User: The target is a VOC domain-containing protein from Pseudomonadota.

Target sequence: MKIDYIEFSSPELAATKDFFAQAFGWTFNDYGPEYQELADAGVSGGIASGPLAPPLVILKTDDLEAALEKIRAAGAEITKTIFDFPGGRRFEFREPGGTEMAVWSER

Starting antibody Fv: VH: QVQLVQSGAEVKKPGASVKLSCKASGFSKDVLYLSWVRQAPGQGLEWMGEIKLGRGTTNYAQKFQGRVTITADTSTSTAYMELSSLRSEDTAVYYCARDQPYYDKEFGHIILLGIDSWGQGTLVTVSS VL: DIQMTQSPSSLSASVGDKVTITCHASQGISKYLAWYQQKPGKAPKPLIYAASNLQSGVPSRFSGGGSGADYTLTISSLQPEDFATYYCQQSWSYYSTFGQGTKVEIK

Structure prediction before any mutation:
């Protein structure tokens, strides 16, 4: 299970996008005023308009239920149970050290 | 507006394959999703599948899984659809189409709003 | 897959009539529904996205509504150019589906 996607949360999305473009040369796919998808940044990701928060690291698995059980058994708190979205399913968790993360699958 | 220009009509025999092209012109790098939709004579619209440009991620209708392959070449702004093991019921007009993506903050992910631009269509005739 | 069922399959109407077409999804689709108009020998034309938003250049006599699983397309005063076949499409699932179509004919 590896890092698949990084989601930034920014209260000033345009400023964050412009900084990443200027400082790092990153390019973006424009999904309107609330979201910018990273197009060429070395890893898939996006910038969502929202309150300041640590970047959300998102892992990918082929078996979401098995991943959830393994993560819980390792001591994590499940902060969002499995939910559907158009591209698959996802859950969110907090590891014992306090880092919030997500796991998704196509199925 | 984006113009989608498709390859010309094709006549094929049963068991053959066909590969259609769809070139986007007058559009920016903001064309992010393309889909293929077909229509048999006198019939309704049938969604075949989609491709997310950039990553090349595809989703296919169950009916076409294993027979359809959708690809894209972003350097030429061209998408392709290949349909294999053709049968007479595959006789149809095949459309490429631009999907309009939207970030839905309520659900926290990208959802498609529907098609906002259609190609002119390509007739594929599978001889009996 | 989400099955889309349109009603009626066909109808006859006169210029000036109010026409209502319904589209029923086999599950809730959260207003991710589009409408298209198609005339014989032509590609479909976009009419409505997100259940109720008119596409650019579409006359205001067209309107859409609904929520959950049930949606409507209304033509408030039918014009000669409105005789066509109409399709709904759900785009909630990454396996999109169309309704079977509704043919609007001149009486």
């Amino acid at each position: 299970m590896k890092i698949d996607y990084i989601e930034f949360s920014s209260p000033e999305l345009a400023a964050t996008k412009d900084f990443f473009a200027q400082a790092f040369g990153w390019t973006f796919n424009d999904y309107g005023p609330e979201y910018q998808e990273l197009a060429d940044a070395g890893v898939s990701g996006g910038i969502a308009s929202g309150p300041l928060a640590p970047p959300l690291v998102i892992l990918k698995t082929d078996d979401l239920e098995a991943a959830l059980e393994k993560i819980r058994a390792a001591g994590a708190e499940i902060t969002k149970t499995i939910f559907d979205f158009p591209g698959g399913r996802r859950f969110e968790f907090r590891e014992p050290g306090g880092t919030e993360m997500a796991v998704w699958s196509e199925r | 507006q984006v113009q989608l220009v498709q390859s010309g009509a094709e006549v094929k025999k049963p068991g053959a394959s066909v590969k259609l092209s769809c070139k986007a012109s007058g559009f920016s790098k903001d064309v992010l999703y393309l889909s293929w939709v077909r229509q048999a004579p006198g019939q309704g619209l049938e969604w075949m599948g989609e491709i997310k440009l950039g990553r090349g991620t595809t989703n296919y209708a169950q009916k076409f899984q294993g027979r359809v392959t959708i690809t894209a070449d972003t350097s030429t702004s061209t998408a392709y659809m290949e349909l294999s093991s053709l049968r007479s019921e595959d006789t149809a007009v095949y459309y490429c189409a631009r999907d309009q993506p939207y970030y839905d903050k309520e659900f926290g992910h990208i959802i498609l709003l529907g098609i906002d631009s259609w190609g002119q269509g390509t007739l594929v005739t599978v001889s009996s | 897959d989400i099955q889309m069922t349109q009603s009626p399959s066909s109808l006859s109407a006169s210029v000036g009539d109010k026409v209502t077409i319904t589209c029923h999804a086999s599950q809730g689709i959260s207003k991710y529904l589009a409408w298209y108009q198609q005339k014989p020998g032509k590609a479909p034309k976009p009419l409505i996205y997100a259940a109720s938003n008119l596409q650019s250049g579409v006359p205001s006599r067209f309107s859409g509504g609904g929520s959950g699983a049930d949606y409507t397309l209304t033509i408030s005063s039918l014009q000669p150019e409105d005789f066509a076949t109409y399709y709904c499409q759900q785009s909630w699932s990454y396996y999109s589906t169309f309704g079977q179509g509704t043919k609007v004919e001149i009486k």

All structures and effects on binding here are computed, not measured.

What does HC F107Y do? (HC and LC are the antibody's heavy and light chains, each numbered sequentially.)

Model: Computed binding is essentially unchanged, so the parent sequence stays. In CDR-H3, the phenylalanine has no steady partner, and the tyrosine only grazes target F83 and D84.

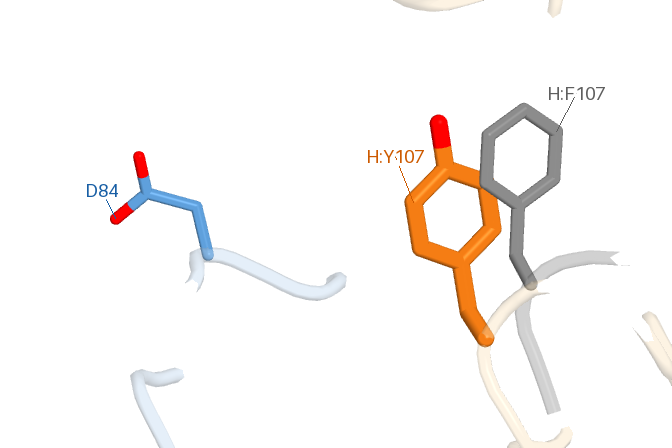
HC F107Y near target D84, with the old side chain gray, the new one orange and the target blue. These views use one predicted model apiece and draw its polar contacts as dashes; the text counts only contacts that most of the models share.

User: What about HC L32Q + LC Y95F?

Model: The predicted effect is neutral, and neither change is kept. In CDR-H1, leucine rests against target N29 and Y31, whereas glutamine hydrogen-bonds to N29 and leaves Y31. In CDR-L3, removing the hydroxyl turns a hydrogen bond with target R107 into packing. New LC contacts with target D84, P86 and G87 bring no net gain.

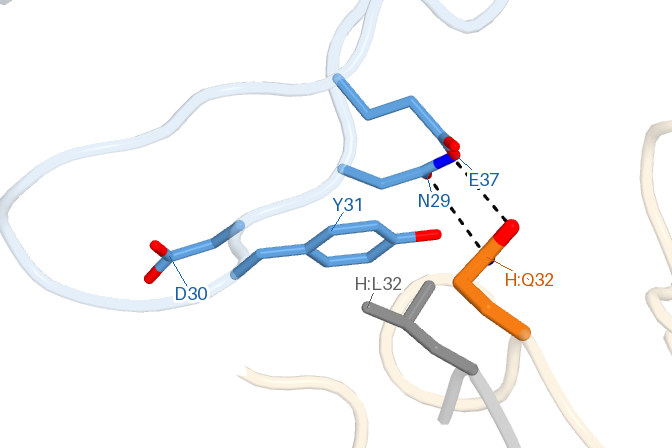
HC L32Q with target N29, D30, Y31 and E37.

User: And HC K52M + HC R55L + LC Y95D?

Model: This design is predicted to destabilize the complex and is dropped. It removes two CDR-H2 salt bridges, from HC K52 to target E37 and HC R55 to target D4, along with the tyrosine that bonds to target R107. Lost charge pairing is a plausible cause, but the antibody cannot be placed reliably and no single change can be blamed.

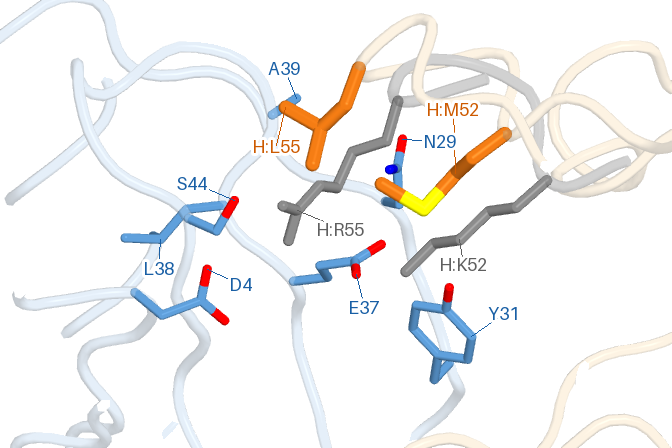
HC K52M + HC R55L with target residues including D4, E37 and S44.

User: How does HC L32S + LC Y94T fare?

Model: Computed binding holds level, and the parent sequence stands. The small serine loses contact with target N29 and Y31. In CDR-L3, threonine replaces packing against target P86 and G87 with a hydrogen bond to the G87 backbone. Contacts gained elsewhere, with target E37, D84 and P86, may compensate.

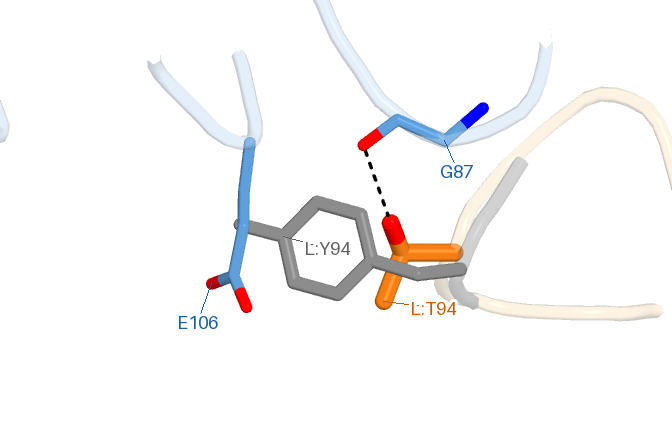
LC Y94T near target G87 and E106, with the old antibody overlaid on the new pose.

User: What happens with HC P101F?

Model: Computed binding goes down, so proline stays. This CDR-H3 residue lies against target Y31, while the phenylalanine design has no dependable pose. Proline may shape the loop, or the larger ring may not fit.

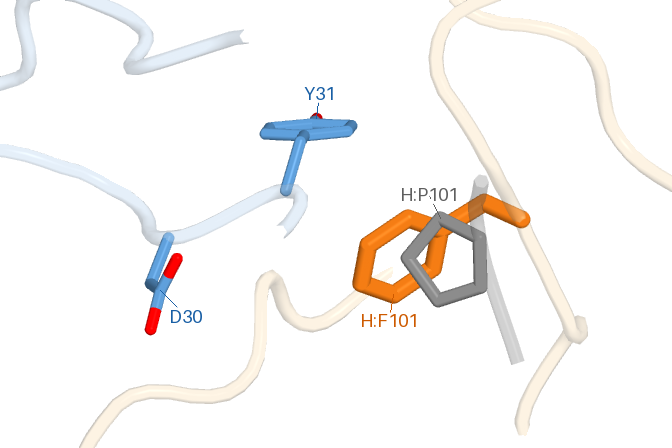
HC P101F with target D30 and Y31.

User: What about HC F107Y + LC W92M?

Model: The pair is predicted to stabilize the complex, and this design becomes the parent sequence. HC 107, previously unengaged, now lies along target F83 through P86, its backbone bonding to target R90. In CDR-L3, LC 92 goes from brushing target P86 to packing against it, with a backbone hydrogen bond to target G87. Other antibody residues gain contacts with target Y31, P86 and R90. Since HC F107Y alone is neutral, the gain seems to need the LC change, by itself or in combination.

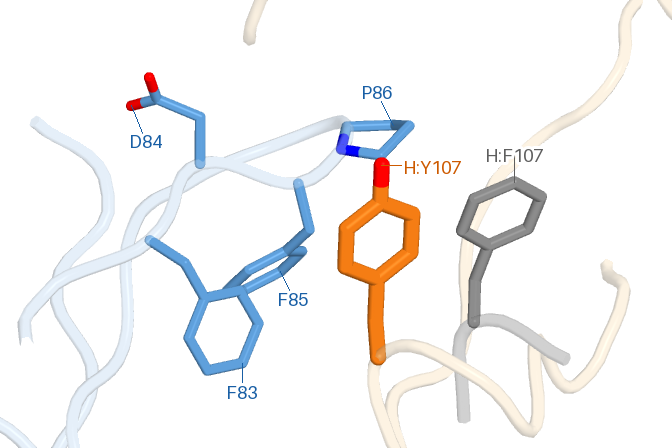
HC F107Y with target F83, D84, F85 and P86.

User: And HC I111V + LC M92W + LC Y94R?

Model: Computed binding goes up, and all three changes are carried forward. Valine keeps the CDR-H3 contact with target P86. The restored tryptophan retains the backbone bond and covers target D84, F85 and P86. At LC 94, tyrosine's hydrogen bond to target E106 in the parent sequence becomes a salt bridge. That pairing may help despite the like charge of target R107 nearby, though this design does not separate the contributions.

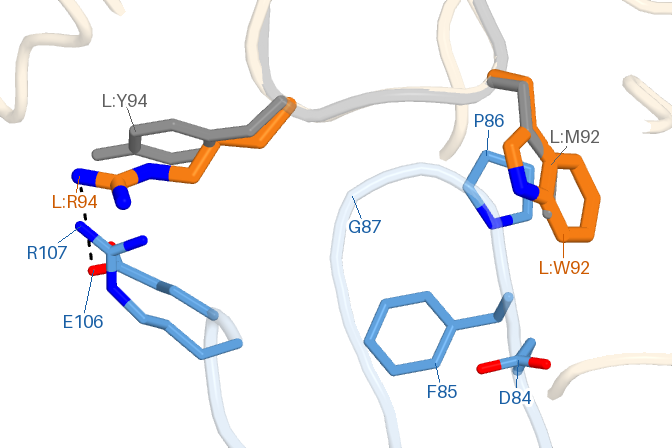
LC M92W + LC Y94R with target D84 through G87, E106 and R107.

User: What does HC L32I do?

Model: The predicted effect is negligible, so leucine remains. Its isomer touches the same target residues, N29 and Y31. HC Y33 loses contact with target Y31, and LC R94 with target G87, at no evident cost.

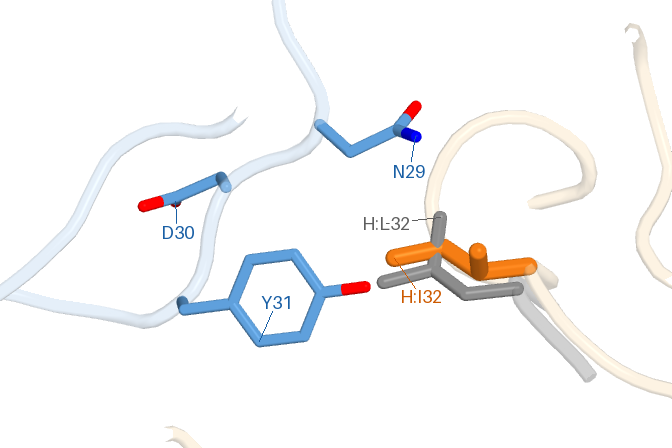
HC L32I with target N29, D30 and Y31.

User: And HC L32F?

Model: Computed binding again stays about the same, and the change is not kept. The ring meets target N29 and Y31 as leucine does, while HC Y33 loses its contact with Y31. The extra bulk appears to add nothing.

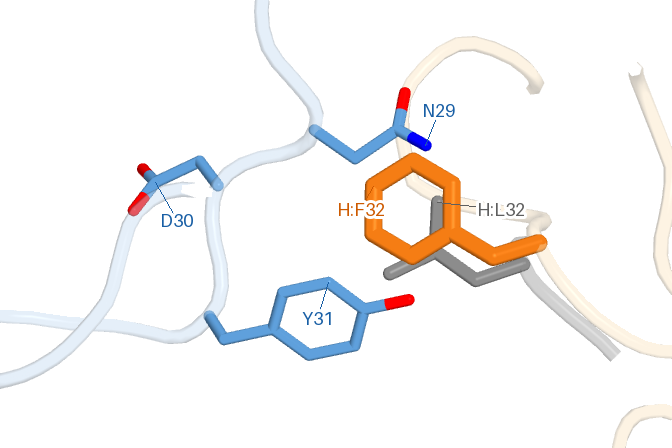
HC L32F with target N29, D30 and Y31.

User: How about HC G54F + HC R55K?

Model: The predicted effect is positive, making this the parent sequence. In CDR-H2, glycine has no lasting contact, whereas phenylalanine reaches target N29 and A39. Lysine keeps arginine's hydrogen bond to target S44 but gives up the salt bridge to target D4. HC H109 also gains contact with target W104. The added packing may outweigh the lost charge pair.

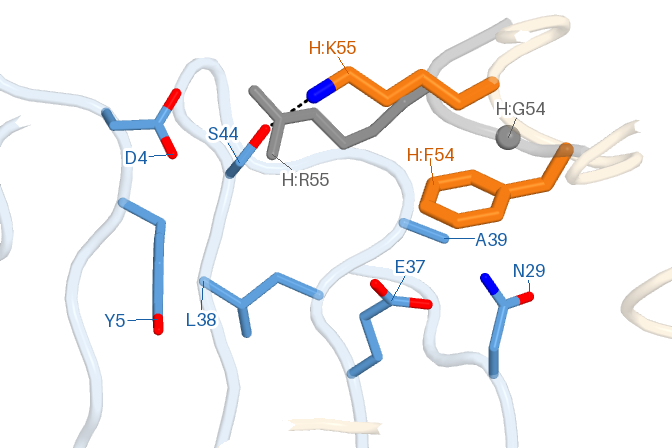
HC G54F + HC R55K with target residues including D4, N29, A39 and S44.

User: What comes of HC K55Y + HC Y107H?

Model: Computed binding goes down sharply, and both changes are discarded. Tyrosine at HC 55 replaces the hydrogen bond to target S44 with packing against target Y5, E37 and S44 and bonds to the target backbone at L38 and G45. Histidine at HC 107, however, leaves target F83, F85 and P86 and makes a backbone bond to target K80. The pose shifts, and HC H109 loses target R90 and W104. A smaller, more polar ring may suit that hydrophobic patch poorly, but either change could drive the shift.

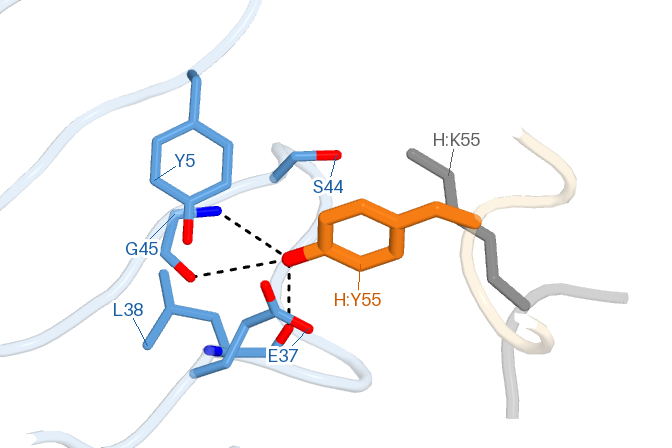
HC K55Y with target Y5, E37, L38, S44 and G45.

User: What about HC L32Y + HC Y33F?

Model: These changes are predicted to destabilize the complex and are left out. Tyrosine at HC 32 keeps leucine's partners and adds packing and a hydrogen bond at target D30. HC 33 still touches target Y31 without its hydroxyl. The contacts do not explain the decline.

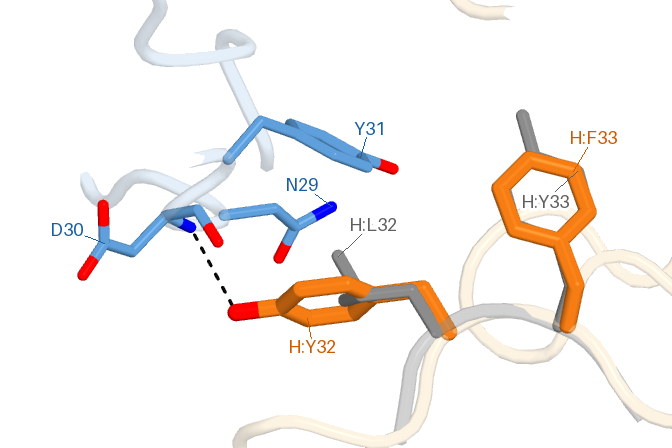
HC L32Y + HC Y33F with target N29, D30 and Y31.

User: And HC F54H + HC G108Y?

Model: The predicted effect is negative, so the parent sequence is retained. Histidine keeps phenylalanine's contacts and adds a hydrogen bond to target N29. In CDR-H3, glycine only skims the target, while tyrosine presses against target E7 and L56. HC H109 loses its hold on target R90, although the HC Y107 backbone gains a bond there. Bulk at HC 108 may disturb the loop, but that change is not tested alone.

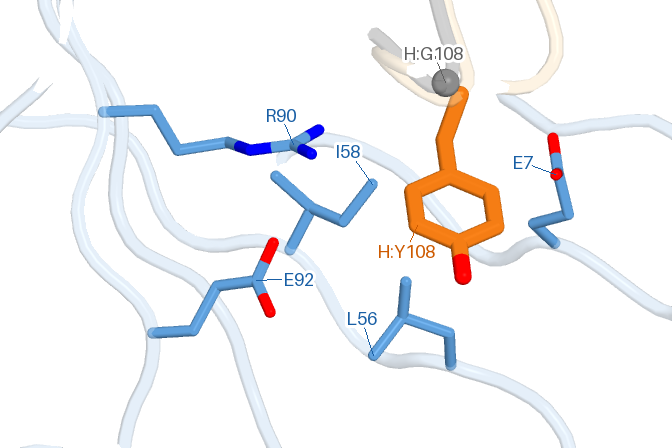
HC G108Y with target E7, L56, I58, R90 and E92.

User: What does LC R94Y do?

Model: It is predicted to destabilize the complex greatly, so arginine stays. Tyrosine touches target G87 but loses the salt bridge to target E106, and HC contacts with target A39 and W104 disappear too. This single change isolates the arginine's value, which probably comes from its charge.

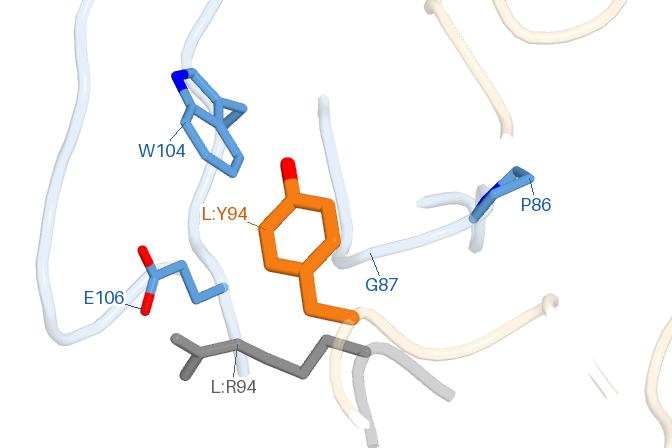
LC R94Y with target P86, G87, W104 and E106.

User: How does LC S91L fare?

Model: Computed binding goes up, and the change is kept. Serine and leucine alike scarcely reach target P86 from CDR-L3, and HC F54 loses contact with target A39, so the contacts leave this gain unexplained.

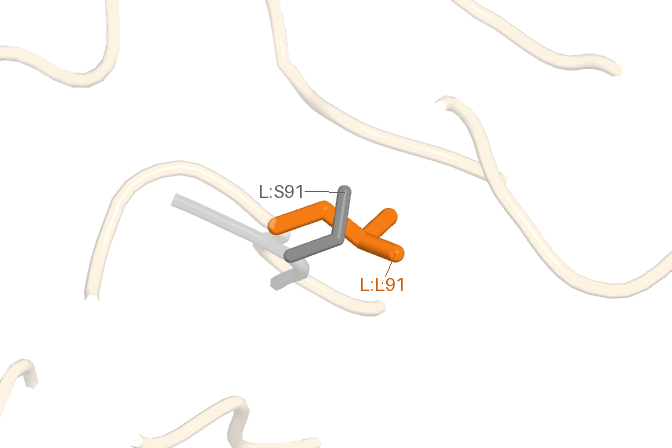
LC S91L, with no target residue close enough to draw.

User: Which design is best overall?

Model: It combines HC G54F + HC R55K + HC F107Y + HC I111V + LC S91L + LC Y94R. Its computed binding is far above that of the start, and its interface is predicted with confidence.

Final sequence: VH: QVQLVQSGAEVKKPGASVKLSCKASGFSKDVLYLSWVRQAPGQGLEWMGEIKLFKGTTNYAQKFQGRVTITADTSTSTAYMELSSLRSEDTAVYYCARDQPYYDKEYGHIVLLGIDSWGQGTLVTVSS VL: DIQMTQSPSSLSASVGDKVTITCHASQGISKYLAWYQQKPGKAPKPLIYAASNLQSGVPSRFSGGGSGADYTLTISSLQPEDFATYYCQQLWSRYSTFGQGTKVEIK

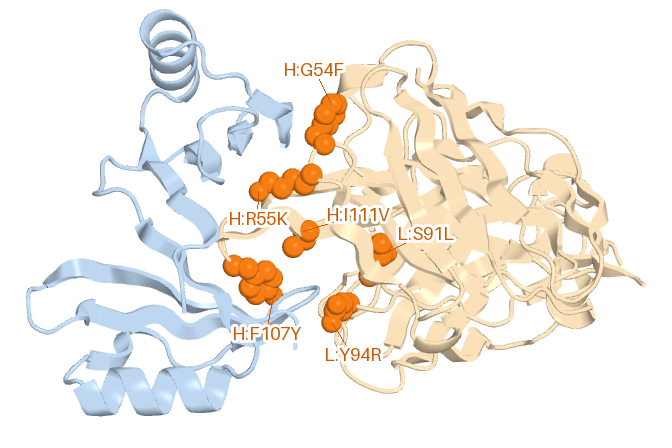
The final complex, with the target pale blue, the antibody pale orange and side chains that differ from the start as orange spheres.

User: What does this target want from a binder?

Model: The predictions favor aromatic and nonpolar side chains around target F83 through P86, supplied by HC Y107, HC V111, LC Y32 and LC W92, with HC H109 spanning target F85, R90 and W104. A second patch, around target Y31 and Y35, takes rings and aliphatic groups from HC Y33, P101, Y103 and I110.

They also favor positive charges facing the target's glutamates. The clearest case is LC R94 with target E106, alongside HC K52 with target E37 and HC K105 with target E34. Leucine at LC 91 and the pair HC F54 and K55 are favored for less certain reasons, while HC 32 tolerates varied side chains without gain.

The predictions argue against losing LC R94 or putting phenylalanine at HC 101. From combined changes only, they also discourage removing the CDR-H2 charges, placing histidine at HC 107 or adding bulk at HC 108. Extra hydrogen bonds alone do not guarantee better computed binding.